Redesigning a nanobody against a Methylobacterium PhoU domain-containing protein

The surface this nanobody covers is mostly helical, mixing acidic side chains with nonpolar ones and glycines. It belongs to a PhoU domain-containing protein from an unclassified Methylobacterium.

Target sequence: MRDLSPEDAQAVDRLAFHLLREAYCDLAGVMMRANAEAARTVLGTIEQRLTDTLGRFHSETAEGAASTAIVIAVGDRIGDVMDEAQNRTGAGASALRRAADPRS

Starting nanobody: EVQLVESGGGLVQPGGSLRLSCVGSGRIDSIASTGWYRQAPGQEPEFLARIWRNGGTLYADSVKGRFTISRDLAKSTVYLQMDYLKPEDTAVYYCNATFKNSDDEAWGQGTQVTVSS

In silico complex, binder last:
């Protein structure tokens, strides 16, 4: 089994999160080009499910200020990713607009 | 950078309702989420509710069903609707905001809520 230090294990998780965030945002962009209205509905549904999951986790572990702070921080980071996905879907993303419109 | 101002507190009878407001000013587009806390004298601060930019919400179990967090983006305002108030809800209520891609936060100055006969 691997002998990663706590610092190296944390770096593994951060890199994995970054790569999955990029993959998610790329998928969102593909969906927006195919059907923007359906894509917004799906992305919104996914975000709502993540927020609901955080709420259940908080209720099941509601042991104090530290647990609540973690849940809030996780929710904030999820929001950062969802904002990025929306920008790639064309709701304000100039770079995605250029890539998706070969005649402009 | 961001300033938060609470209002709407006051004296109310048990069973009554109040709506608190948290008005944000400054670089409010940098806010990741906004929440409400309360503190009674001699007690630790207590989390109540939070709302994220997507409209998702989180509630403390102690206030679910009685308190509702909402927002008006045009007015840069977050609300806490408090129903079925009890004497135990007496406290100073504080608004809190966290920021995108940051560990920073901002607090309001608080508004007093007193529930008594």
């Amino acid at each position: 089994m691997r002998d990663l230090s706590p610092e190296d294990a944390q770096a593994v998780d951060r890199l994995a999160f970054h790569l999955l965030r990029e993959a998610y945002c790329d998928l969102a962009g593909v969906m927006m080009r195919a059907n923007a209205e359906a894509a917004r509905t799906v992305l919104g549904t996914i975000e709502q499910r993540l927020t609901d999951t955080l709420g259940r986790f908080h209720s099941e572990t509601a042991e104090g200020a530290a647990s609540t702070a973690i849940v809030i921080a996780v929710g904030d980071r999820i929001g950062d990713v969802m904002d990025e996905a929306q920008n790639r879907t064309g709701a304000g993303a100039s770079a995605l607009r250029r890539a998706a419109d070969p005649r402009s | 950078e961001v300033q938060l101002v609470e209002s709407g507190g006051g004296l109310v009878q048990p069973g009554g309702s109040l709506r608190l407001s948290c008005v944000g000013s400054g670089r409010i587009d940098s806010i990741a989420s906004t929440g409400w806390y309360r503190q009674a004298p001699g007690q630790e601060p207590e989390f109540l509710a939070r709302i994220w930019r997507n409209g998702g919400t989180l509630y403390a179990d102690s206030v679910k069903g009685r308190f509702t967090i909402s927002r008006d983006l045009a007015k840069s305002t977050v609300y806490l609707q408090m129903d079925y108030l009890k004497p135990e809800d007496t406290a100073v209520y504080y608004c809190n905001a966290t920021f995108k891609n940051s560990d920073d936060e901002a607090w309001g100055q608080g508004t007093q809520v007193t529930v008594s006969s």

Numbering is sequential along each chain, and all replacements are in the binder. Every structure and binding outcome here comes from computational prediction, not measurement. Each variant is made from, and compared with, the best design so far, initially the starting nanobody.

1. What does R53I + L58G do to the binder's CDR2 loop? Result: The modelled interaction gets much weaker, and no reliable pose emerges. Binder Arg53 previously formed a salt bridge with target Asp83, while binder Leu58 rested against target His58 and Val71. Isoleucine has no charge and glycine no side chain, so either loss could matter.

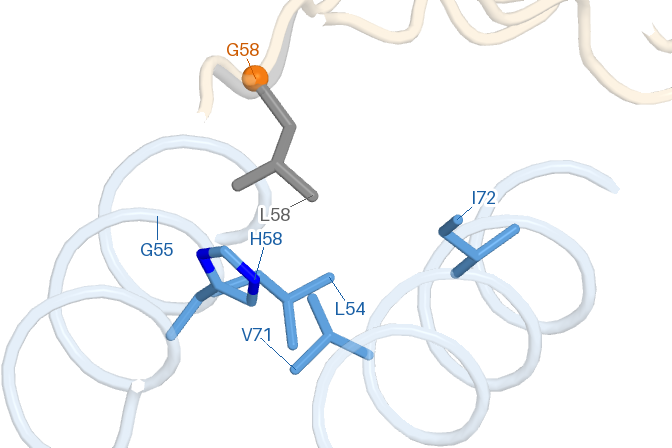
L58G, laid onto the earlier pose near target His58 and Val71, with the old side chain gray, the new residue orange and target residues blue. Each close-up shows one of several predicted models, with close polar atoms joined by dashes; the text goes by what most predictions agree on, which may be fewer bonds.

2. How does R53Y + N54I, also in CDR2, fare? Result: The modelled interaction is essentially unchanged, and the starting design stays. The pose shifts. Binder Tyr53 packs against target Asp83 in place of the salt bridge, and binder position 54 moves from target Glu47 to Met82. That salt bridge appears dispensable, perhaps because new packing compensates.

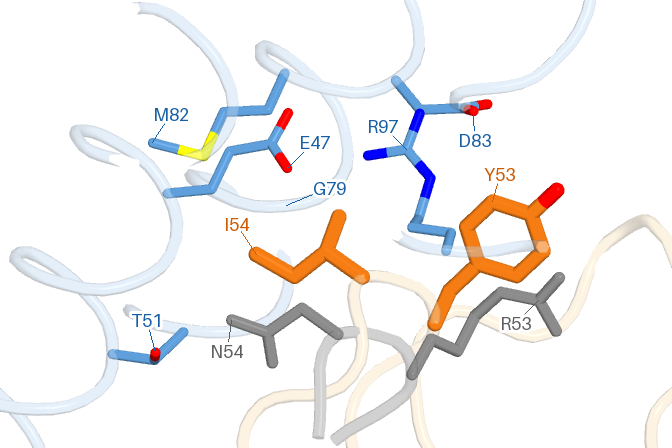
R53Y + N54I near target Glu47, Met82 and Asp83.

3. What follows from W52K in CDR2 with D103E in CDR3? Result: The pair is computed to be strongly unfavorable, leaving the pose uncertain. Binder Trp52 lay over target Ile72, Gly75 and Asp76, hydrogen bonding to the Gly75 backbone and to Asp76. Binder Asp103 had no consistent contact, so exchanging the broad ring for a flexible, charged lysine is the likelier cause.

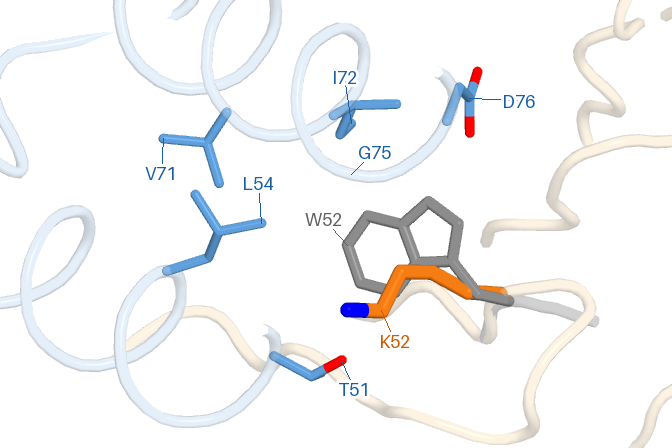
W52K, laid onto the earlier pose near target Ile72, Gly75 and Asp76.

4. What happens with L58F + N101S? Result: The modelled interaction holds about level, and neither replacement is kept. Binder Phe58 retains leucine's contacts with target His58 and Val71 and adds Thr68, while binder Trp52 also reaches Val71. In CDR3, binder Ser101 only grazes target Asp80, where Asn101 made a backbone hydrogen bond. A larger nonpolar side chain seems to fit at 58.

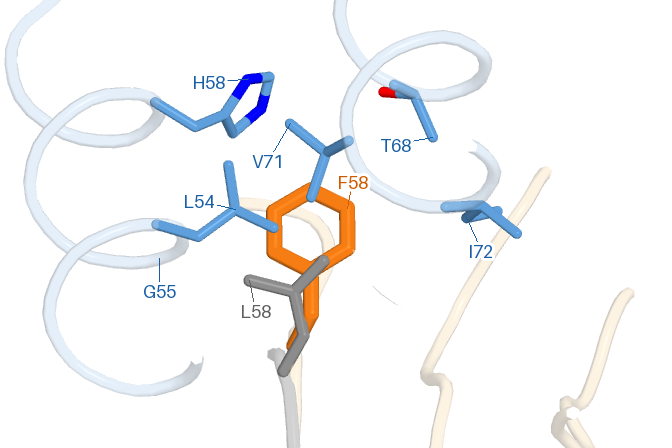
L58F near target His58, Thr68 and Val71.

5. How does W52I + L58Q compare? Result: The modelled interaction weakens sharply, with no dependable pose. Isoleucine lacks the flat face that binder Trp52 laid on target Ile72 and Gly75, and glutamine puts a polar group where binder Leu58 met target Val71. Both plausibly spoil the packing.

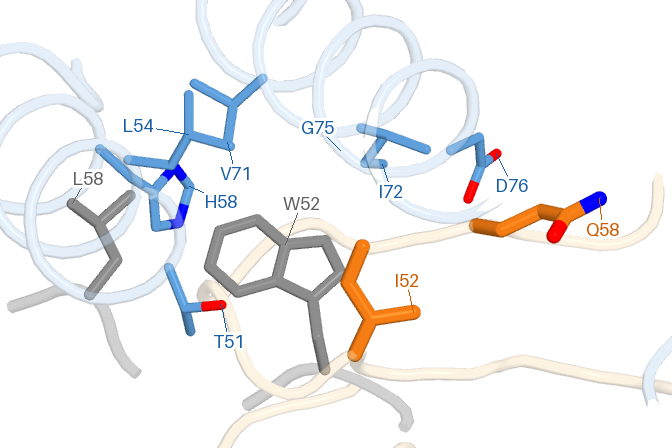
W52I + L58Q near target His58, Val71, Ile72 and Gly75.

6. What is the effect of W52F + D104A? Result: The modelled interaction gets stronger, and both replacements carry forward. Binder Phe52 still covers target Ile72 and Gly75 but gives up tryptophan's hydrogen bonds, which therefore seem unnecessary. Binder position 104, in CDR3, makes no consistent contact before or after. The smaller ring may fit better, or removing a negative charge may help against this acidic surface.

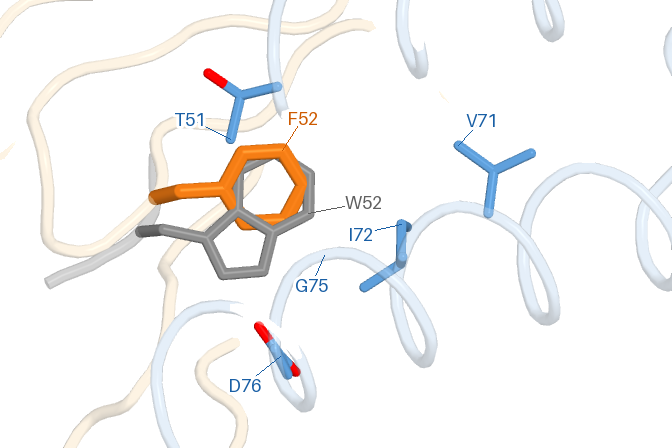
W52F near target Ile72, Gly75 and Asp76.

7. Where does R50I + L58H lead? Result: This variant is computed to be highly unfavorable, and its pose is unresolved. Binder Arg50, in CDR2, packed against target Ile72, and isoleucine may be too short to do the same. Histidine is also more polar than binder Leu58, which may suit target Val71 poorly.

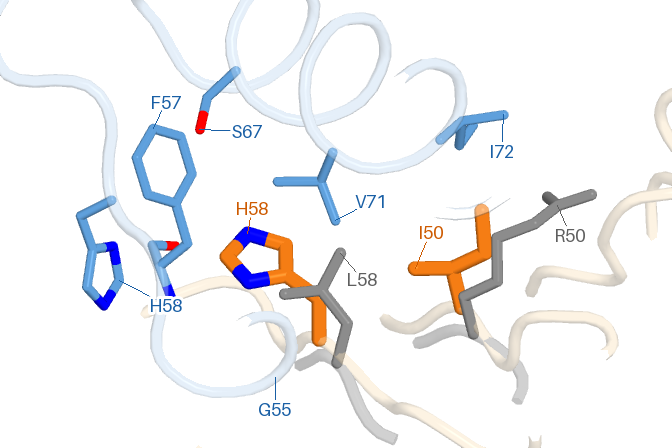
R50I + L58H near target His58, Val71 and Ile72.

8. What about S33K in CDR1 together with F52L? Result: A much weaker modelled interaction follows, without a trustworthy pose. Binder Ser33 hydrogen bonded to target Asp76, and lysine may be too long for that spot despite its complementary charge. Leucine also removes the binder's ring from target Ile72 and Gly75.

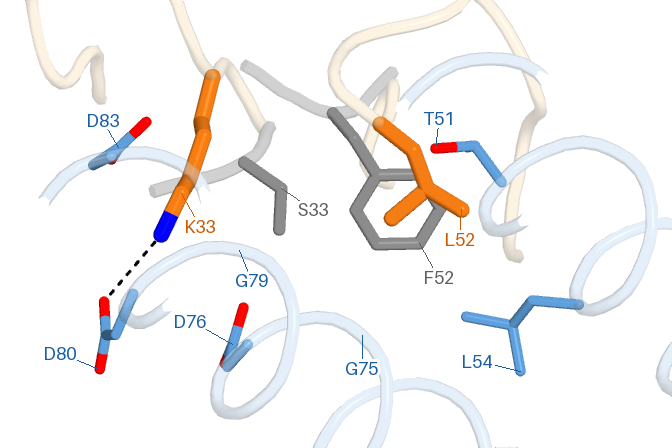
S33K + F52L near target Gly75, Asp76 and Asp80.

9. And F52L + K100A, which leaves binder Ser33 alone? Result: The modelled interaction again gets far weaker, and the binder cannot be placed reliably. Losing the ring over target Ile72 and Gly75 is the shared suspect. However, binder Lys100 in CDR3 forms a salt bridge with target Asp83 in the best design so far, and alanine removes that too.

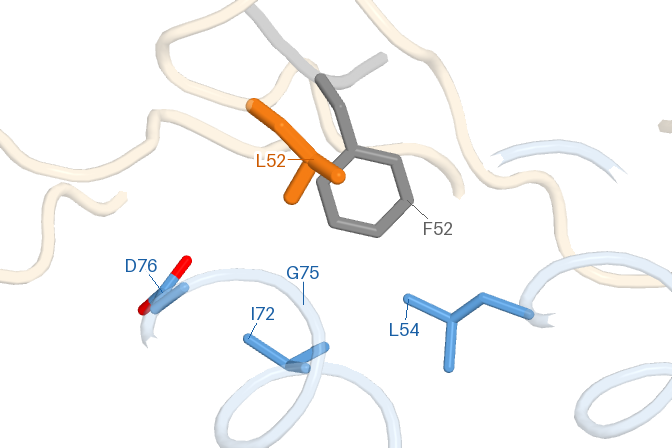
F52L, laid near target Leu54, Ile72, Gly75 and Asp76.

10. How does the complex respond to S33R + K100H? Result: The modelled interaction gets weaker. Binder Arg33 replaces serine's hydrogen bond with salt bridges to target Asp76, Asp80 and Asp83, while binder His100 trades lysine's salt bridge to Asp83 for a hydrogen bond and packing. The pose shifts: binder Arg50 and Phe52 leave target Ile72, and binder Ala32 leaves Asp76. The added charge pairs apparently cannot repay the lost packing.

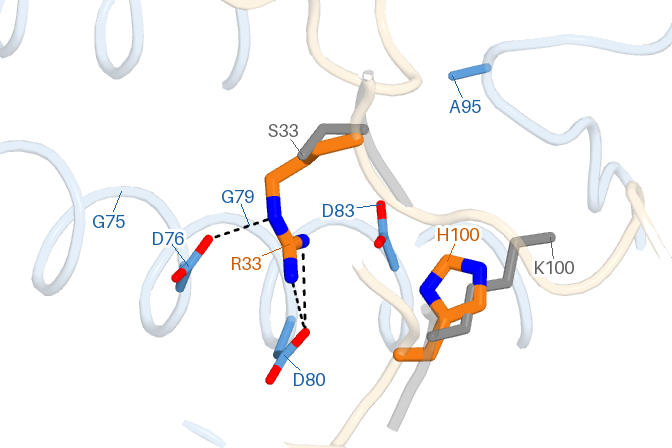
S33R + K100H near target Asp76, Asp80 and Asp83, with the old binder laid onto the new pose.

11. What comes of F52V + Y59F in CDR2? Result: The combination is computed to be unfavorable. Binder Val52 makes no lasting contact where phenylalanine covered target Ile72 and Gly75. Binder position 59 still skims target His58 and loses only a faint touch on Glu63, so valine's short reach is the more probable cause.

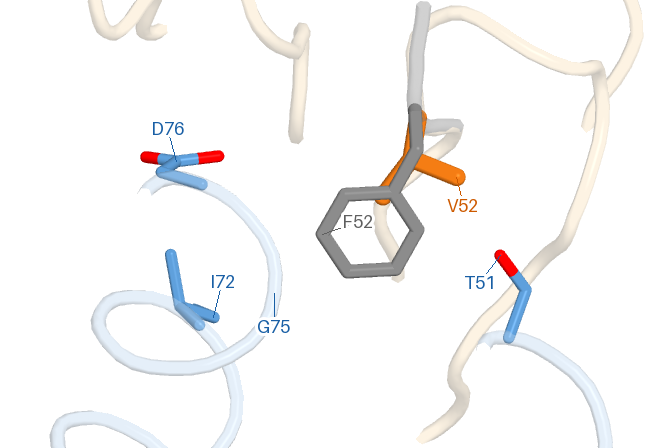
F52V near target Ile72 and Gly75.

12. What does R53L + N54R produce? Result: The modelled interaction strengthens, making this the best design so far. Binder Leu53 gives up the salt bridge to target Asp83 but packs on it and Gly79. Binder Asn54 touched target Glu47 and hydrogen bonded to Thr51; Arg54 forms salt bridges with Glu47 and Asp83 and lies against Met82 and Gln86. The charge seems better placed at 54, even though binder Asn101 loses its bond to target Asp80.

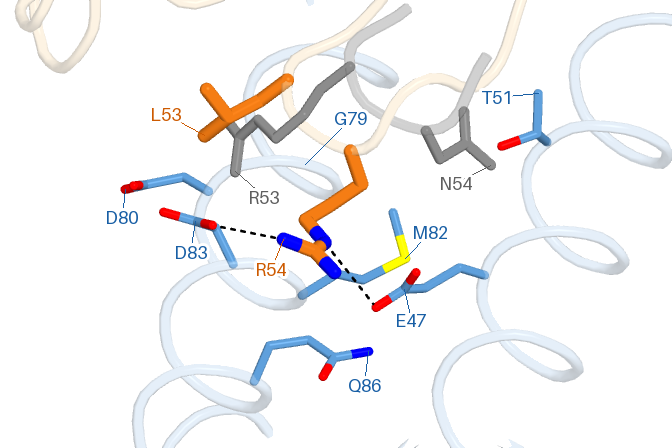
R53L + N54R near target Glu47, Gly79, Met82, Asp83 and Gln86.

13. How does L58K + Y59N turn out? Result: It is computed to be very unfavorable, with no credible pose. Binder Tyr59 only brushed target His58, whereas binder Leu58 packed on His58 and Val71. A charge beside that valine may be costly, though losing tyrosine could also unsettle the binder itself.

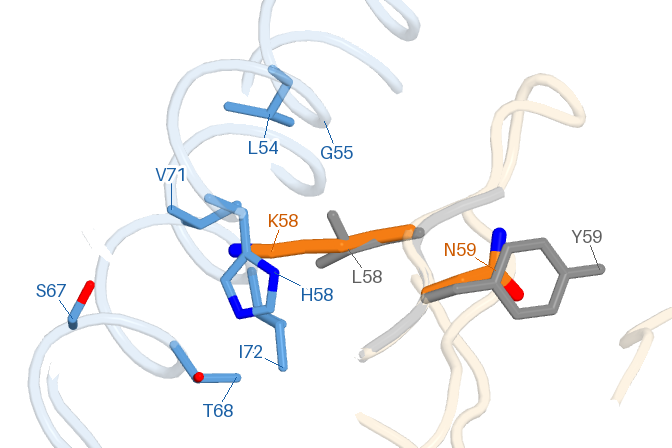
L58K + Y59N, laid onto the earlier pose near target His58 and Val71.

14. What happens with G56R in CDR2 and N101Y in CDR3? Result: The pair is computed to be favorable, and both are kept. Binder Gly56 hardly reached target Thr51. Arg56 packs along target Glu47, Gln48 and Thr51, forms a salt bridge with Glu47, and hydrogen bonds to Gln48 and the Gly44 backbone. Binder position 101 has no consistent contact either way, so arginine probably drives the gain. Meanwhile binder Leu58 loses its packing, and binder Asp61 meets target Glu63 despite their like charges.

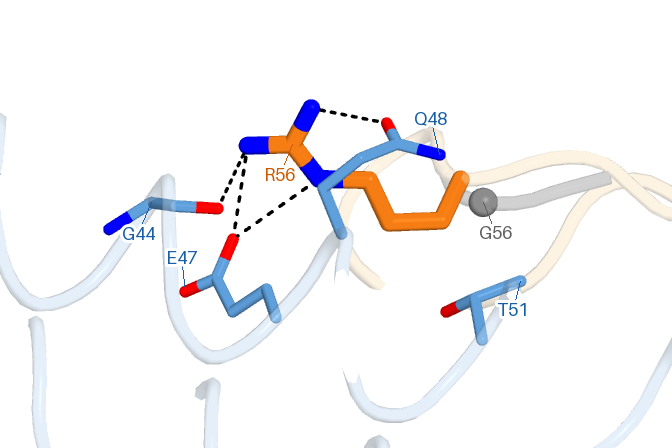
G56R near target Gly44, Glu47, Gln48 and Thr51.

15. What does S33R + F52K do in this setting? Result: The modelled interaction becomes far weaker, and no pose is well supported. Binder Ser33's short link to target Asp76 and binder Phe52's cover over target Ile72 and Gly75 both give way to long, charged side chains. Positive charge alone does not appear sufficient here.

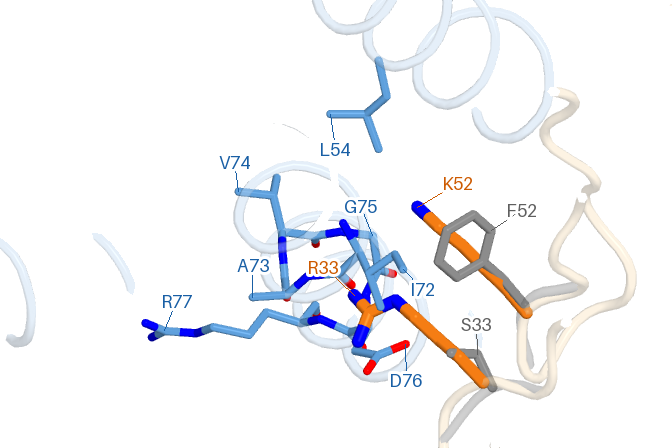
S33R + F52K, laid onto the earlier pose near target Ile72, Gly75 and Asp76.

16. How does F52W + R54G perform? Result: The modelled interaction weakens. Binder Trp52 regains its hydrogen bonds to target Gly75 and Asp76 but misses Ile72. Binder Gly54 loses arginine's salt bridges and packing. In the shifted pose, binder Arg56 drops its hydrogen bonds and approaches target Arg88, a like charge. Since tryptophan was accommodated earlier, losing Arg54 may matter more.

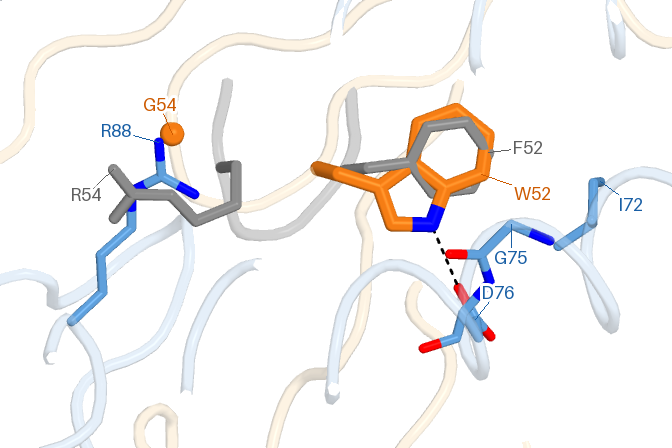
F52W + R54G near target Gly75, Asp76 and Arg88, with the old binder laid onto the new pose.

17. What is the outcome of R50Y + R56E? Result: The variant is computed to be strongly unfavorable. Binder Tyr50 maintains the packing on target Ile72. Binder Glu56 still contacts target Gln48 and Thr51, but it loses the bond to Gly44 and puts a negative charge beside Glu47, where arginine made a salt bridge. Repulsion is the likely explanation, although tyrosine may contribute.

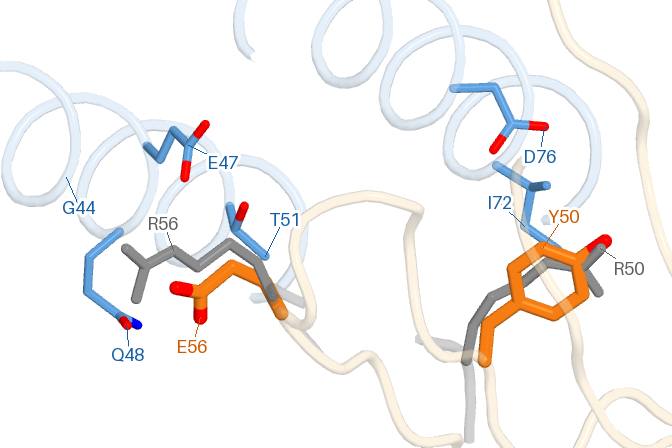
R50Y + R56E near target Glu47, Gln48, Thr51 and Ile72.

The best design overall is variant 14, which carries W52F + R53L + N54R + G56R + N101Y + D104A. Its modelled interaction is much stronger than the starting nanobody's, and its interface is predicted with confidence.

Final nanobody: EVQLVESGGGLVQPGGSLRLSCVGSGRIDSIASTGWYRQAPGQEPEFLARIFLRGRTLYADSVKGRFTISRDLAKSTVYLQMDYLKPEDTAVYYCNATFKYSDAEAWGQGTQVTVSS

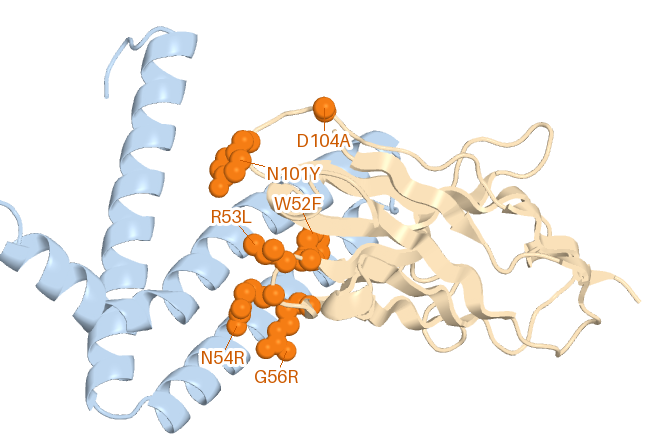
The final complex, with the target pale blue, the binder pale orange and side chains that differ from the start as orange spheres.

What does this target want from a binder? The predictions favor an interface carried largely by CDR2, though replacements always came in pairs, so individual roles are inferred. Binder position 52 suits an aromatic ring over target Ile72 and Gly75, with phenylalanine in the best design. Binder Arg50 and framework Phe47 also pack on Ile72, and binder Leu53 covers target Gly79 and Asp83. Arginines at binder positions 54 and 56 supply reach and charge, both pairing with target Glu47 and the former also with Asp83. Small hydroxyl side chains, binder Ser33 and Thr98, hydrogen bond to target Asp76.

The predictions disfavor variants with aliphatic or charged residues at binder position 52, long basic ones at 33, glycine at 54 or an acid at 56. Binder position 58 is safest as leucine or phenylalanine, although it no longer packs on the target in the final design. Added positive charge is favored where it reaches the target's acids without displacing the packing around Ile72.